Mutating a minibinder against YhbY

The target is the RNA-binding protein YhbY from Escherichia coli.

Target sequence: MNLSTKQKQHLKGLAHPLKPVVLLGSNGLTEGVLAEIEQALEHHELIKVKIATEDRETKTLIVEAIVRETGACNVQVIGKTLVLYRPTKERKISLPR

Starting binder sequence: EEGFLKELPAPHEYPRTIQILRTYADIAARKVAETGSENLRRHLRYARRQLARVEALDARARQ

Backbone model:
């Protein structure tokens, strides 16, 4: 899924006050964690995932794996937080043109 | 610390775990090819070792 710069900026604004709803722990991206991410995306469309790793390269691998497995868009990575967006059929979030 | 699989999954999780590990290994291999990072090579070796381990467990569980 491709988002324009304008659309990403809109989503970043909406995400700013959100708290992470999923935390990747010491076991990393497991089947259970992926299922949590899928459910959160289906319910909220826009979520934050906390990736508790000290290694930047590991974080990059995990972020890309999440994007591939979920089909969600990487809106932003700030520190240990990934902002993900995936629309549902309900289109709960309106994007600018 | 590394964010990779540290404990073996339950048998019903094997197929999805294999898929996740294959995705990890594919991404790591591409980045190693691009950067030559020794840290990423370590991650790649670990992911491949765990993938082979879980694939063998999955194959045995299907017998």
């Amino acid at each position: 899924m491709n988002l324009s710069t304008k659309q990403k900026q809109h989503l970043k604004g909406l995400a700013h006050p959100l708290k992470p709803v999923v935390l990747l722990g010491s076991n990393g991206l497991t089947e259970g964690v992926l299922a949590e991410i899928e459910q959160a995306l289906e319910h909220h469309e826009l979520i934050k995932v906390k990736i508790a790793t000290e290694d930047r390269e590991t974080k990059t691998l995990i972020v890309e794996a999440i994007v591939r497995e979920t089909g969600a868009c990487n809106v932003q990575v700030i520190g240990k937080t990934l902002v993900l967006y995936r629309p549902t059929k309900e289109r709960k979030i309106s994007l600018p043109r | 610390e590394e964010g990779f699989l540290k404990e073996l999954p339950a048998p019903h999780e094997y197929p999805r775990t294999i898929q996740i590990l294959r995705t990890y290994a594919d991404i790591a291999a591409r980045k190693v090819a691009e950067t030559g990072s020794e840290n990423l090579r370590r991650h790649l070796r670990y992911a491949r070792r765990q993938l082979a381990r879980v694939e063998a467990l999955d194959a045995r569980a299907r017998q």

All structures and binding changes here come from computational predictions for each variant, not from measurements.

Q: Binder Phe4 and Glu7 graze the target loop around Asn27, while binder Lys31 touches target Thr60 and forms a salt bridge with target Glu64. What do Phe4Leu, Glu7Val and Lys31Leu do together?

A: Predicted affinity increases, and this design becomes the parent sequence, the basis for further mutations. Leu4 only brushes the loop, but Val7 rests against target Asn27 and Leu31 against target Leu61. Added nonpolar contact may outweigh the lost salt bridge, though no single mutation can take the credit.

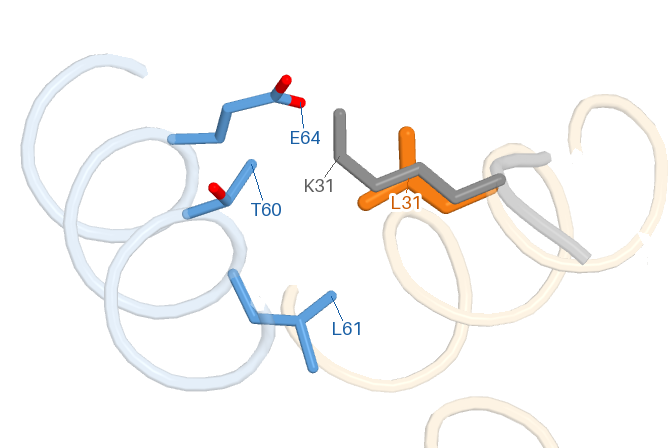
Lys31Leu, with the old side chain in gray, the new one in orange, and target Thr60, Leu61 and Glu64 in blue. Throughout, dashed lines are the polar contacts of just the one model drawn; the discussion ignores those that don't recur across predictions.

Q: Tyr24, in the binder's first helix, lies against target Leu61. What happens with Tyr24Leu?

A: Computed binding goes up, and the mutation is kept. Leu24 contacts both Leu61 and Ala65 of the target. A compact aliphatic side chain probably fits this hydrophobic helix face better than a bulky ring with a polar tip.

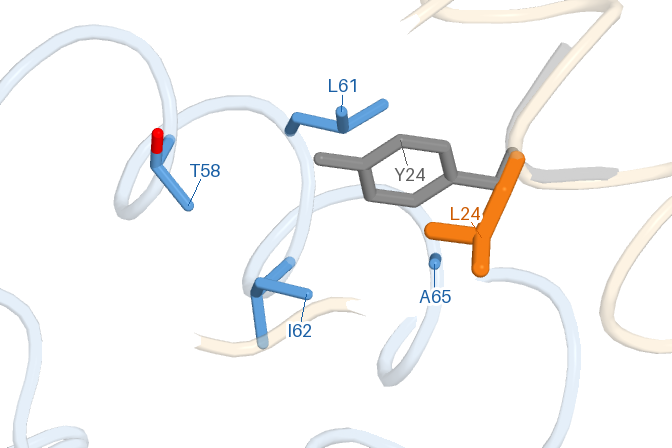
Tyr24Leu with target Thr58, Leu61, Ile62 and Ala65.

Q: Binder Val7 touches target Asn27, binder Leu31 skims target Thr60, and binder Asn39 hydrogen-bonds to target Asp55 and Glu57. How do Val7Asn, Leu31Tyr and Asn39His fare?

A: Predicted affinity falls, so the parent sequence stands. Tyr31 hydrogen-bonds to target Glu64, and His39 to target Asp55 and Thr58, but Asn7 hardly reaches target Asn27. Binder Lys6 loses its backbone bond to that residue, and binder Arg16 its salt bridge to target Glu69. These losses may outweigh the gains.

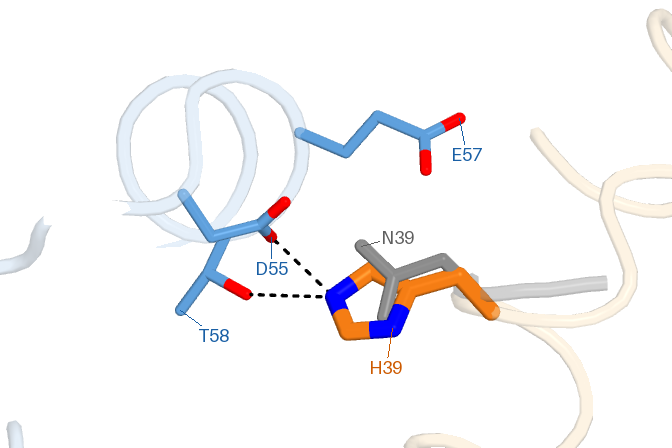
Asn39His with target Asp55, Glu57 and Thr58.

Q: Binder Thr23 contacts target Ala65, Arg68 and Glu69. In the binder's second helix, Asn39 bonds to target Asp55 and Glu57, and Leu40 leans on the latter. What follows from Thr23Ser, Asn39Arg and Leu40Tyr?

A: The trio is predicted to boost binding and joins the parent sequence. Ser23 hydrogen-bonds to target Arg68 and Glu69, Arg39 forms a salt bridge with target Asp55, and Tyr40 bonds to the backbone of target Glu57. A positive charge plausibly suits this acidic patch, but the design does not separate the three effects.

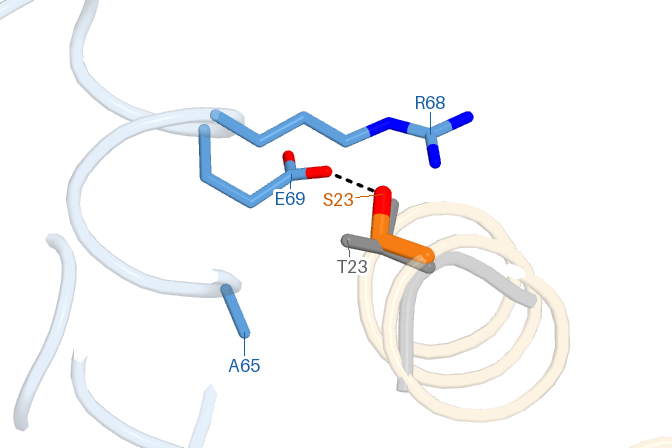
Thr23Ser with target Ala65, Arg68 and Glu69.

Q: Binder Tyr40 rests on target Glu57 and hydrogen-bonds to its backbone. What does Tyr40Lys do?

A: Computed binding goes down sharply, and Tyr40 stays. The binder can no longer be placed reliably on the target, so its new contacts are unknown. Despite the acidic neighborhood, this position may need nonpolar bulk that a flexible, charged lysine supplies poorly.

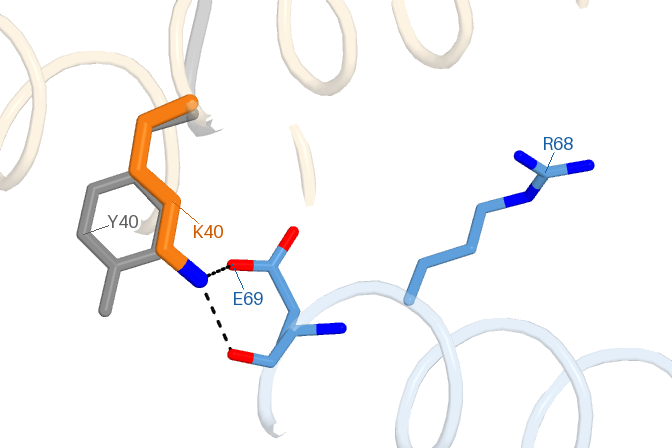
Tyr40Lys, with the old binder overlaid on the new pose and target Arg68 and Glu69 drawn.

Q: Ala10, in the binder's N-terminal loop, has no consistent contact with the target. How does Ala10Lys fare?

A: Predicted affinity rises slightly, and Lys10 is carried forward. It has no lasting target contact either, so the contacts do not explain the gain.

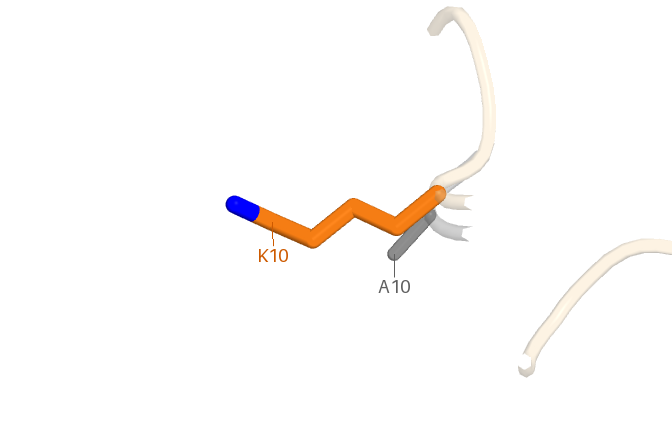
Ala10Lys, with no target residue near enough to draw.

Q: Gln19, in the binder's first helix, hydrogen-bonds to target Glu69. What comes of Gln19Tyr?

A: Predicted affinity is about the same, and the parent sequence is retained. Tyr19 only grazes target Glu69, while binder Arg39 gains a salt bridge to target Glu54. The lost hydrogen bond may matter little, or changes elsewhere may offset it.

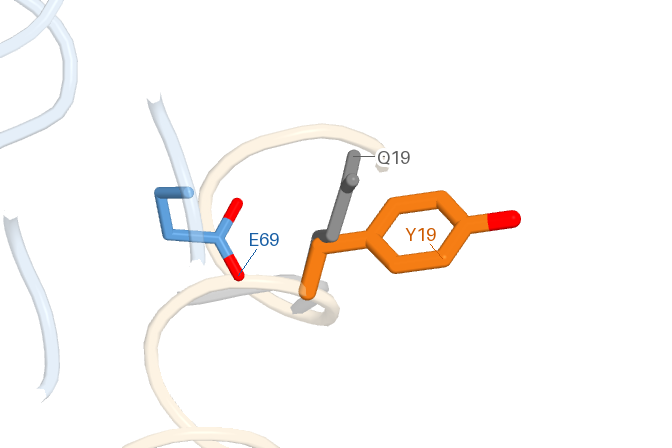
Gln19Tyr with target Glu69.

Q: Binder Leu4 touches target Leu61 and Ile62 and shares a backbone hydrogen bond with target Leu29. Binder Arg39 pairs with target Asp55, and binder Tyr40 bonds to target Glu57. What do Leu4Phe, Arg39His and Tyr40Leu do?

A: Together they are predicted to diminish binding, and none is kept. Phe4 lies against target Thr58, Leu61 and Ile62 but lacks the backbone bond. His39 replaces the salt bridge with a hydrogen bond, and Leu40 touches target Glu57 without bonding. Weaker polar anchoring in both regions could be responsible.

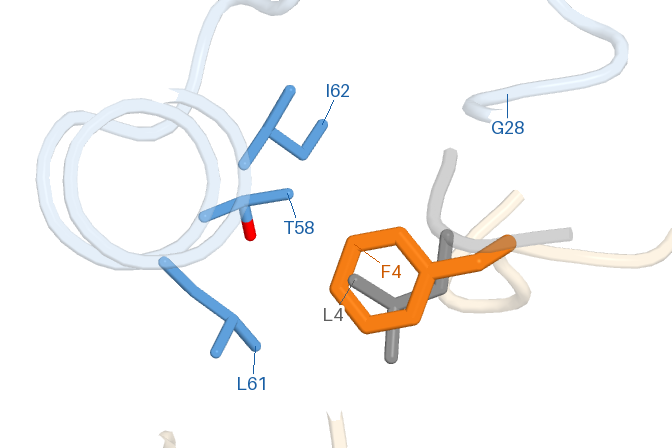
Leu4Phe with target Gly28, Thr58, Leu61 and Ile62.

Q: Binder Leu5 sits against target Thr30, and binder Gln19 hydrogen-bonds to target Glu69. What happens with Leu5Pro and Gln19Ser?

A: Computed binding goes up a little, and both enter the parent sequence. Ser19 preserves the hydrogen bond, and Pro5 meets target Leu29. The backbone bond to target Leu29 passes from binder Leu4 to binder Gly3, and binder Glu2 reaches target Thr53. Proline's rigidity may favor this loop arrangement.

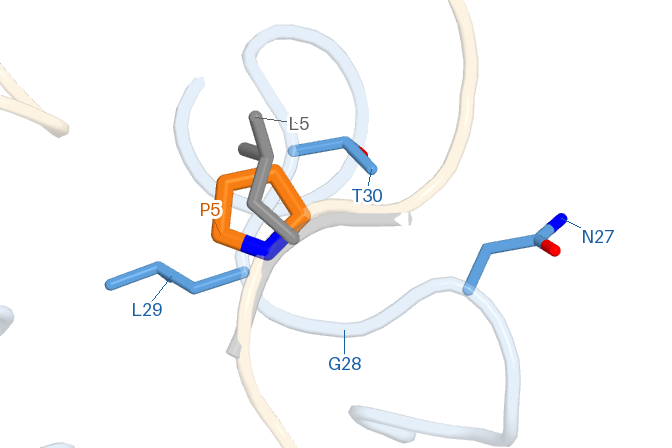
Leu5Pro with target Asn27, Gly28, Leu29 and Thr30.

Q: Binder Leu4 now only brushes target Leu61, Ile62 and the loop from Asn27 to Leu29. What does Leu4Asn change?

A: Computed binding is essentially level, and Leu4 remains. Asn4 has no stable target contact, and binder Glu2, Gly3 and Pro5 all lose contacts. This suggests that the tip of the binder contributes little in this arrangement.

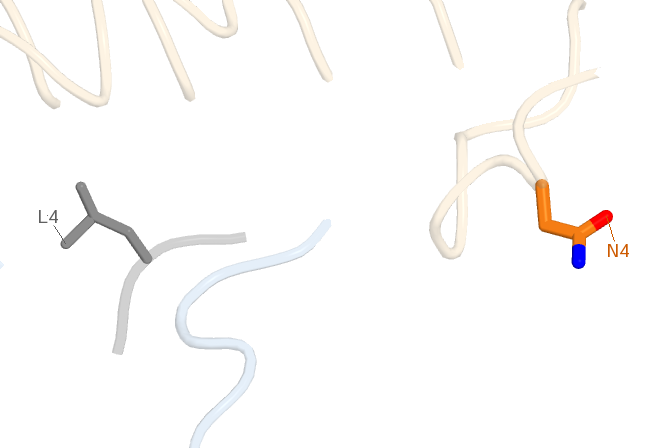
Leu4Asn, with the old binder overlaid on the new pose and no target residue near enough to draw.

Q: Binder Tyr14 has no regular target contact, binder Leu31 touches target Leu61, and binder His43 contacts target Thr58 and Leu61. How do Tyr14Arg, Leu31Lys and His43Asn fare?

A: Predicted affinity hardly moves, and the design is set aside. Arg14 stays off the interface, and Asn43, like histidine, hydrogen-bonds to target Thr58 and touches target Leu61. Lys31 gains a salt bridge to target Glu64 as binder Arg30 loses one, perhaps an even trade.

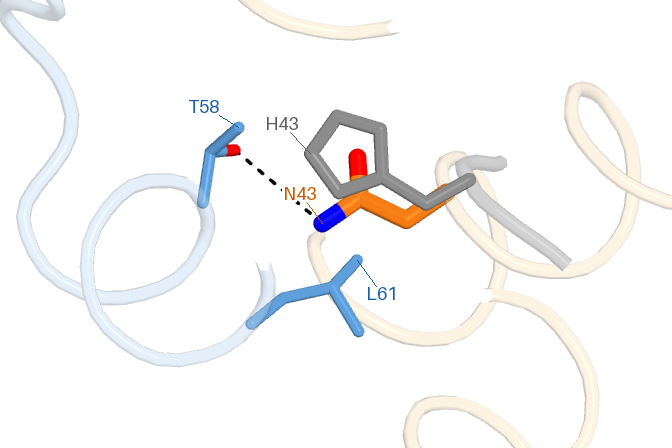
His43Asn with target Thr58 and Leu61.

Q: Binder Ser19 hydrogen-bonds to target Glu69. What is the effect of the reversal Ser19Gln?

A: Computed binding is about unchanged, so Ser19 stays. Gln19 makes only a glancing contact with target Glu69, again suggesting that this bond is dispensable. By inference, the earlier slight gain owes more to Pro5 than to Ser19.

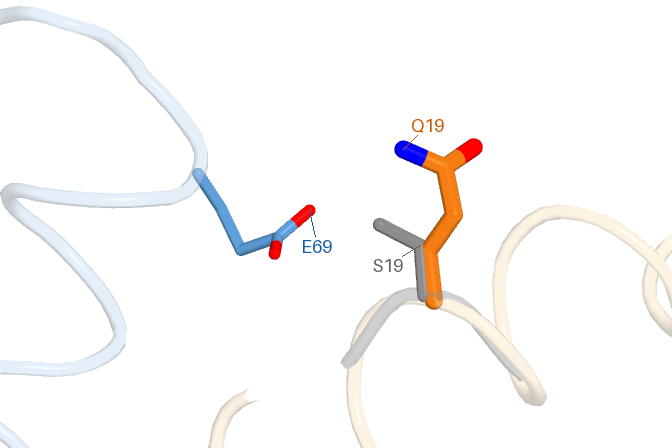
Ser19Gln with target Glu69.

Q: Binder Ser23 hydrogen-bonds to both Arg68 and Glu69 of the target. What does Ser23Asp do?

A: Predicted affinity decreases steeply, and the mutation is dropped. Asp23 forms a salt bridge with target Arg68 but puts negative charge beside target Glu69, and the binder's N-terminal loop shifts its contacts. Repulsion probably dominates: a neutral hydroxyl can partner both charges, whereas a carboxylate suits only one.

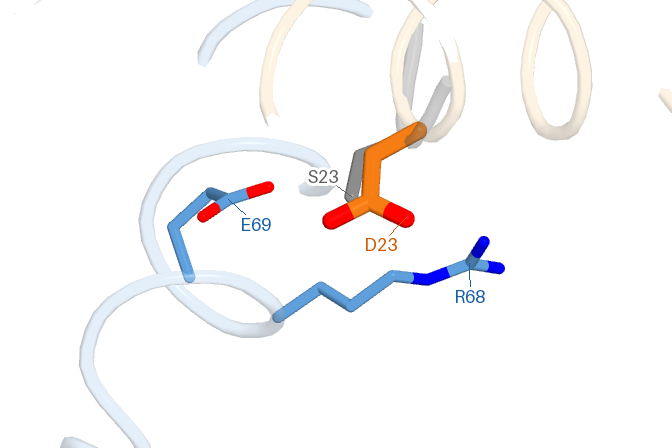
Ser23Asp with target Arg68 and Glu69.

Q: Binder Gly3 shares a backbone hydrogen bond with target Leu29. What comes of Gly3His?

A: Predicted affinity holds roughly steady, and Gly3 is retained. His3 keeps the bond, touches target Leu24, Ala52, Thr53, Thr58 and Ile62, and bonds to the target backbone at Gly25 and Ala52. However, binder Glu2 nears the like-charged target Glu54, and binder Pro5 leaves target Leu29, which may cancel the benefit.

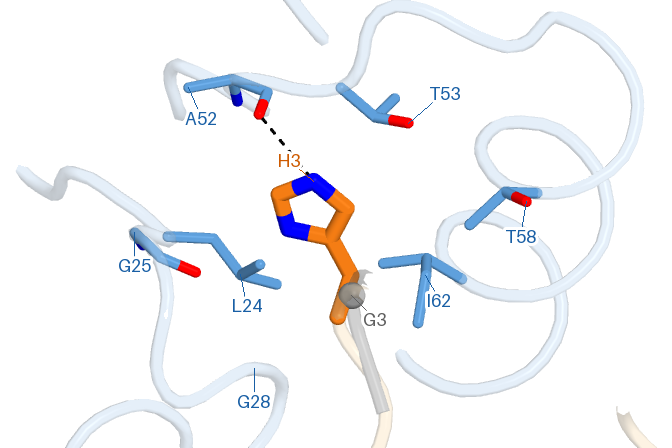
Gly3His with target residues including Leu24, Gly25, Ala52 and Thr53.

Q: Binder Tyr40 still lies against target Glu57 and bonds to its backbone. What happens with Tyr40Leu alone?

A: There is little change in computed binding, and the parent sequence stands. Leu40 lacks the hydrogen bond but contacts target Glu57 and Leu61. Since leucine serves where lysine does not, hydrophobic packing seems to matter more here than tyrosine's hydroxyl.

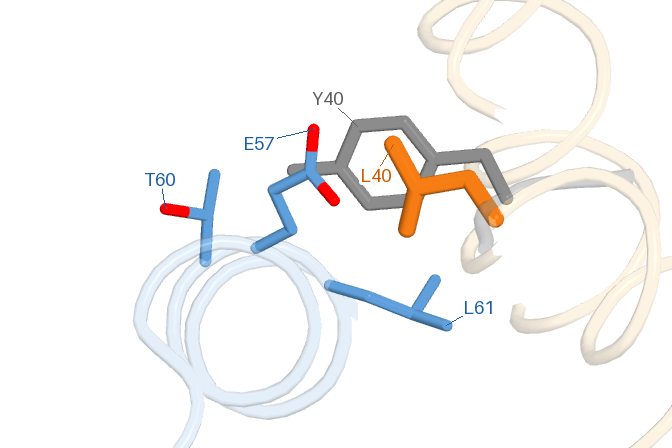
Tyr40Leu with target Glu57, Thr60 and Leu61.

Q: Binder Ser23 bridges target Arg68 and Glu69 with hydrogen bonds. How does Ser23Thr compare?

A: Predicted affinity is much the same, and Ser23 remains. Thr23 bonds only to target Glu69 but also touches target Ala65 and Arg68, so either small hydroxyl residue appears adequate. With the reversals at binder positions 23 and 40 both neutral, Arg39 may explain the trio's earlier gain, though it is never tested alone.

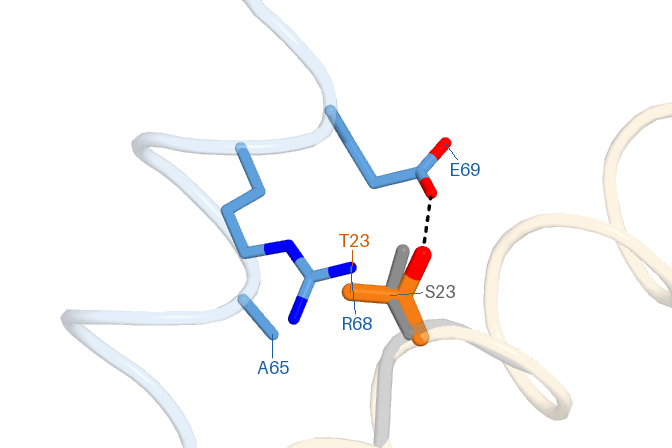
Ser23Thr with target Ala65, Arg68 and Glu69.

Q: Binder Gly3 bonds to target Leu29, and binder Ser23 to target Arg68 and Glu69. Binder Arg16 lies on target Glu31 and Leu34 and forms salt bridges with target Glu38 and Glu69. What do Gly3Trp, Arg16His and Ser23Gln do?

A: Predicted affinity falls a long way, and the design is discarded. Its placement is too uncertain to assign contacts. Losing the arginine's salt bridges and crowding at binder position 3 or 23 are plausible causes that cannot be told apart.

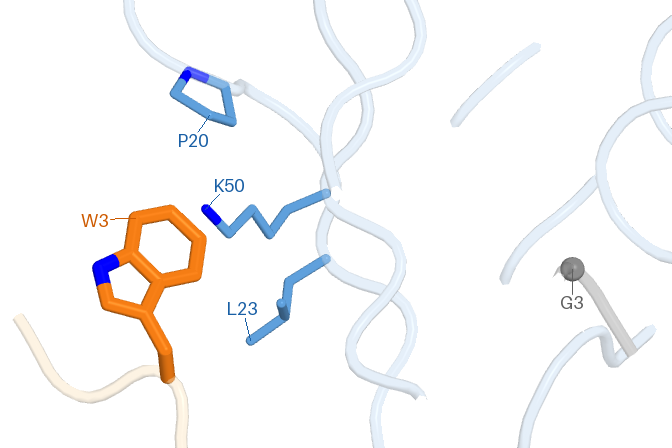
Gly3Trp, with the old binder overlaid on the new pose and target Pro20, Leu23 and Lys50 drawn.

The best design carries Phe4Leu, Leu5Pro, Glu7Val, Ala10Lys, Gln19Ser, Thr23Ser, Tyr24Leu, Lys31Leu, Asn39Arg and Leu40Tyr. Its predicted affinity increases greatly over the start, and its interface is modelled with confidence.

Final binder sequence: EEGLPKVLPKPHEYPRTISILRSLADIAARLVAETGSERYRRHLRYARRQLARVEALDARARQ

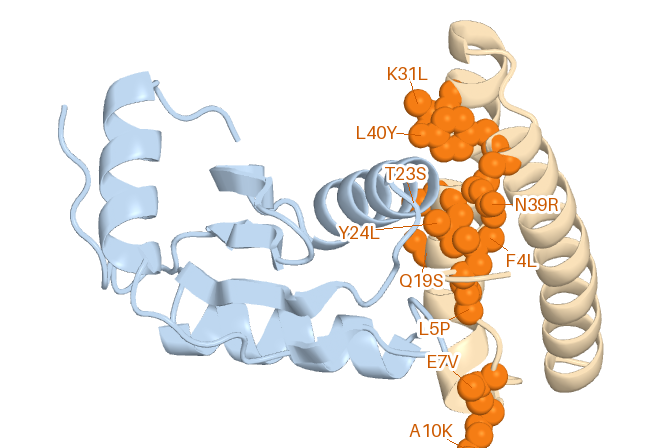
The final complex, with the target pale blue, the binder pale orange and side chains that differ from the start as orange spheres.

Against YhbY, the predictions favor nonpolar cover for target Leu61 and Ala65, supplied by binder Leu24, Ile27, Ala28 and Leu31, with leucine preferred over tyrosine at 24. Around this core, they favor complementary charges: binder Arg16 by target Glu38 and Glu69, and binder Arg39 by target Asp55, although the evidence for both comes from combined mutations. Binder position 23 does best with serine or threonine, and position 40 with tyrosine or leucine. The binder's N-terminal loop, with Pro5 and Val7, follows target Asn27 to Leu29 through packing and backbone hydrogen bonds, while binder positions 4 and 19 tolerate the single changes tried.

The predictions disfavor aspartate at binder position 23, lysine at 40, and removing Arg16 while enlarging positions 3 and 23. Extra contacts alone need not raise predicted affinity, and a new charge has to suit all of its neighbors.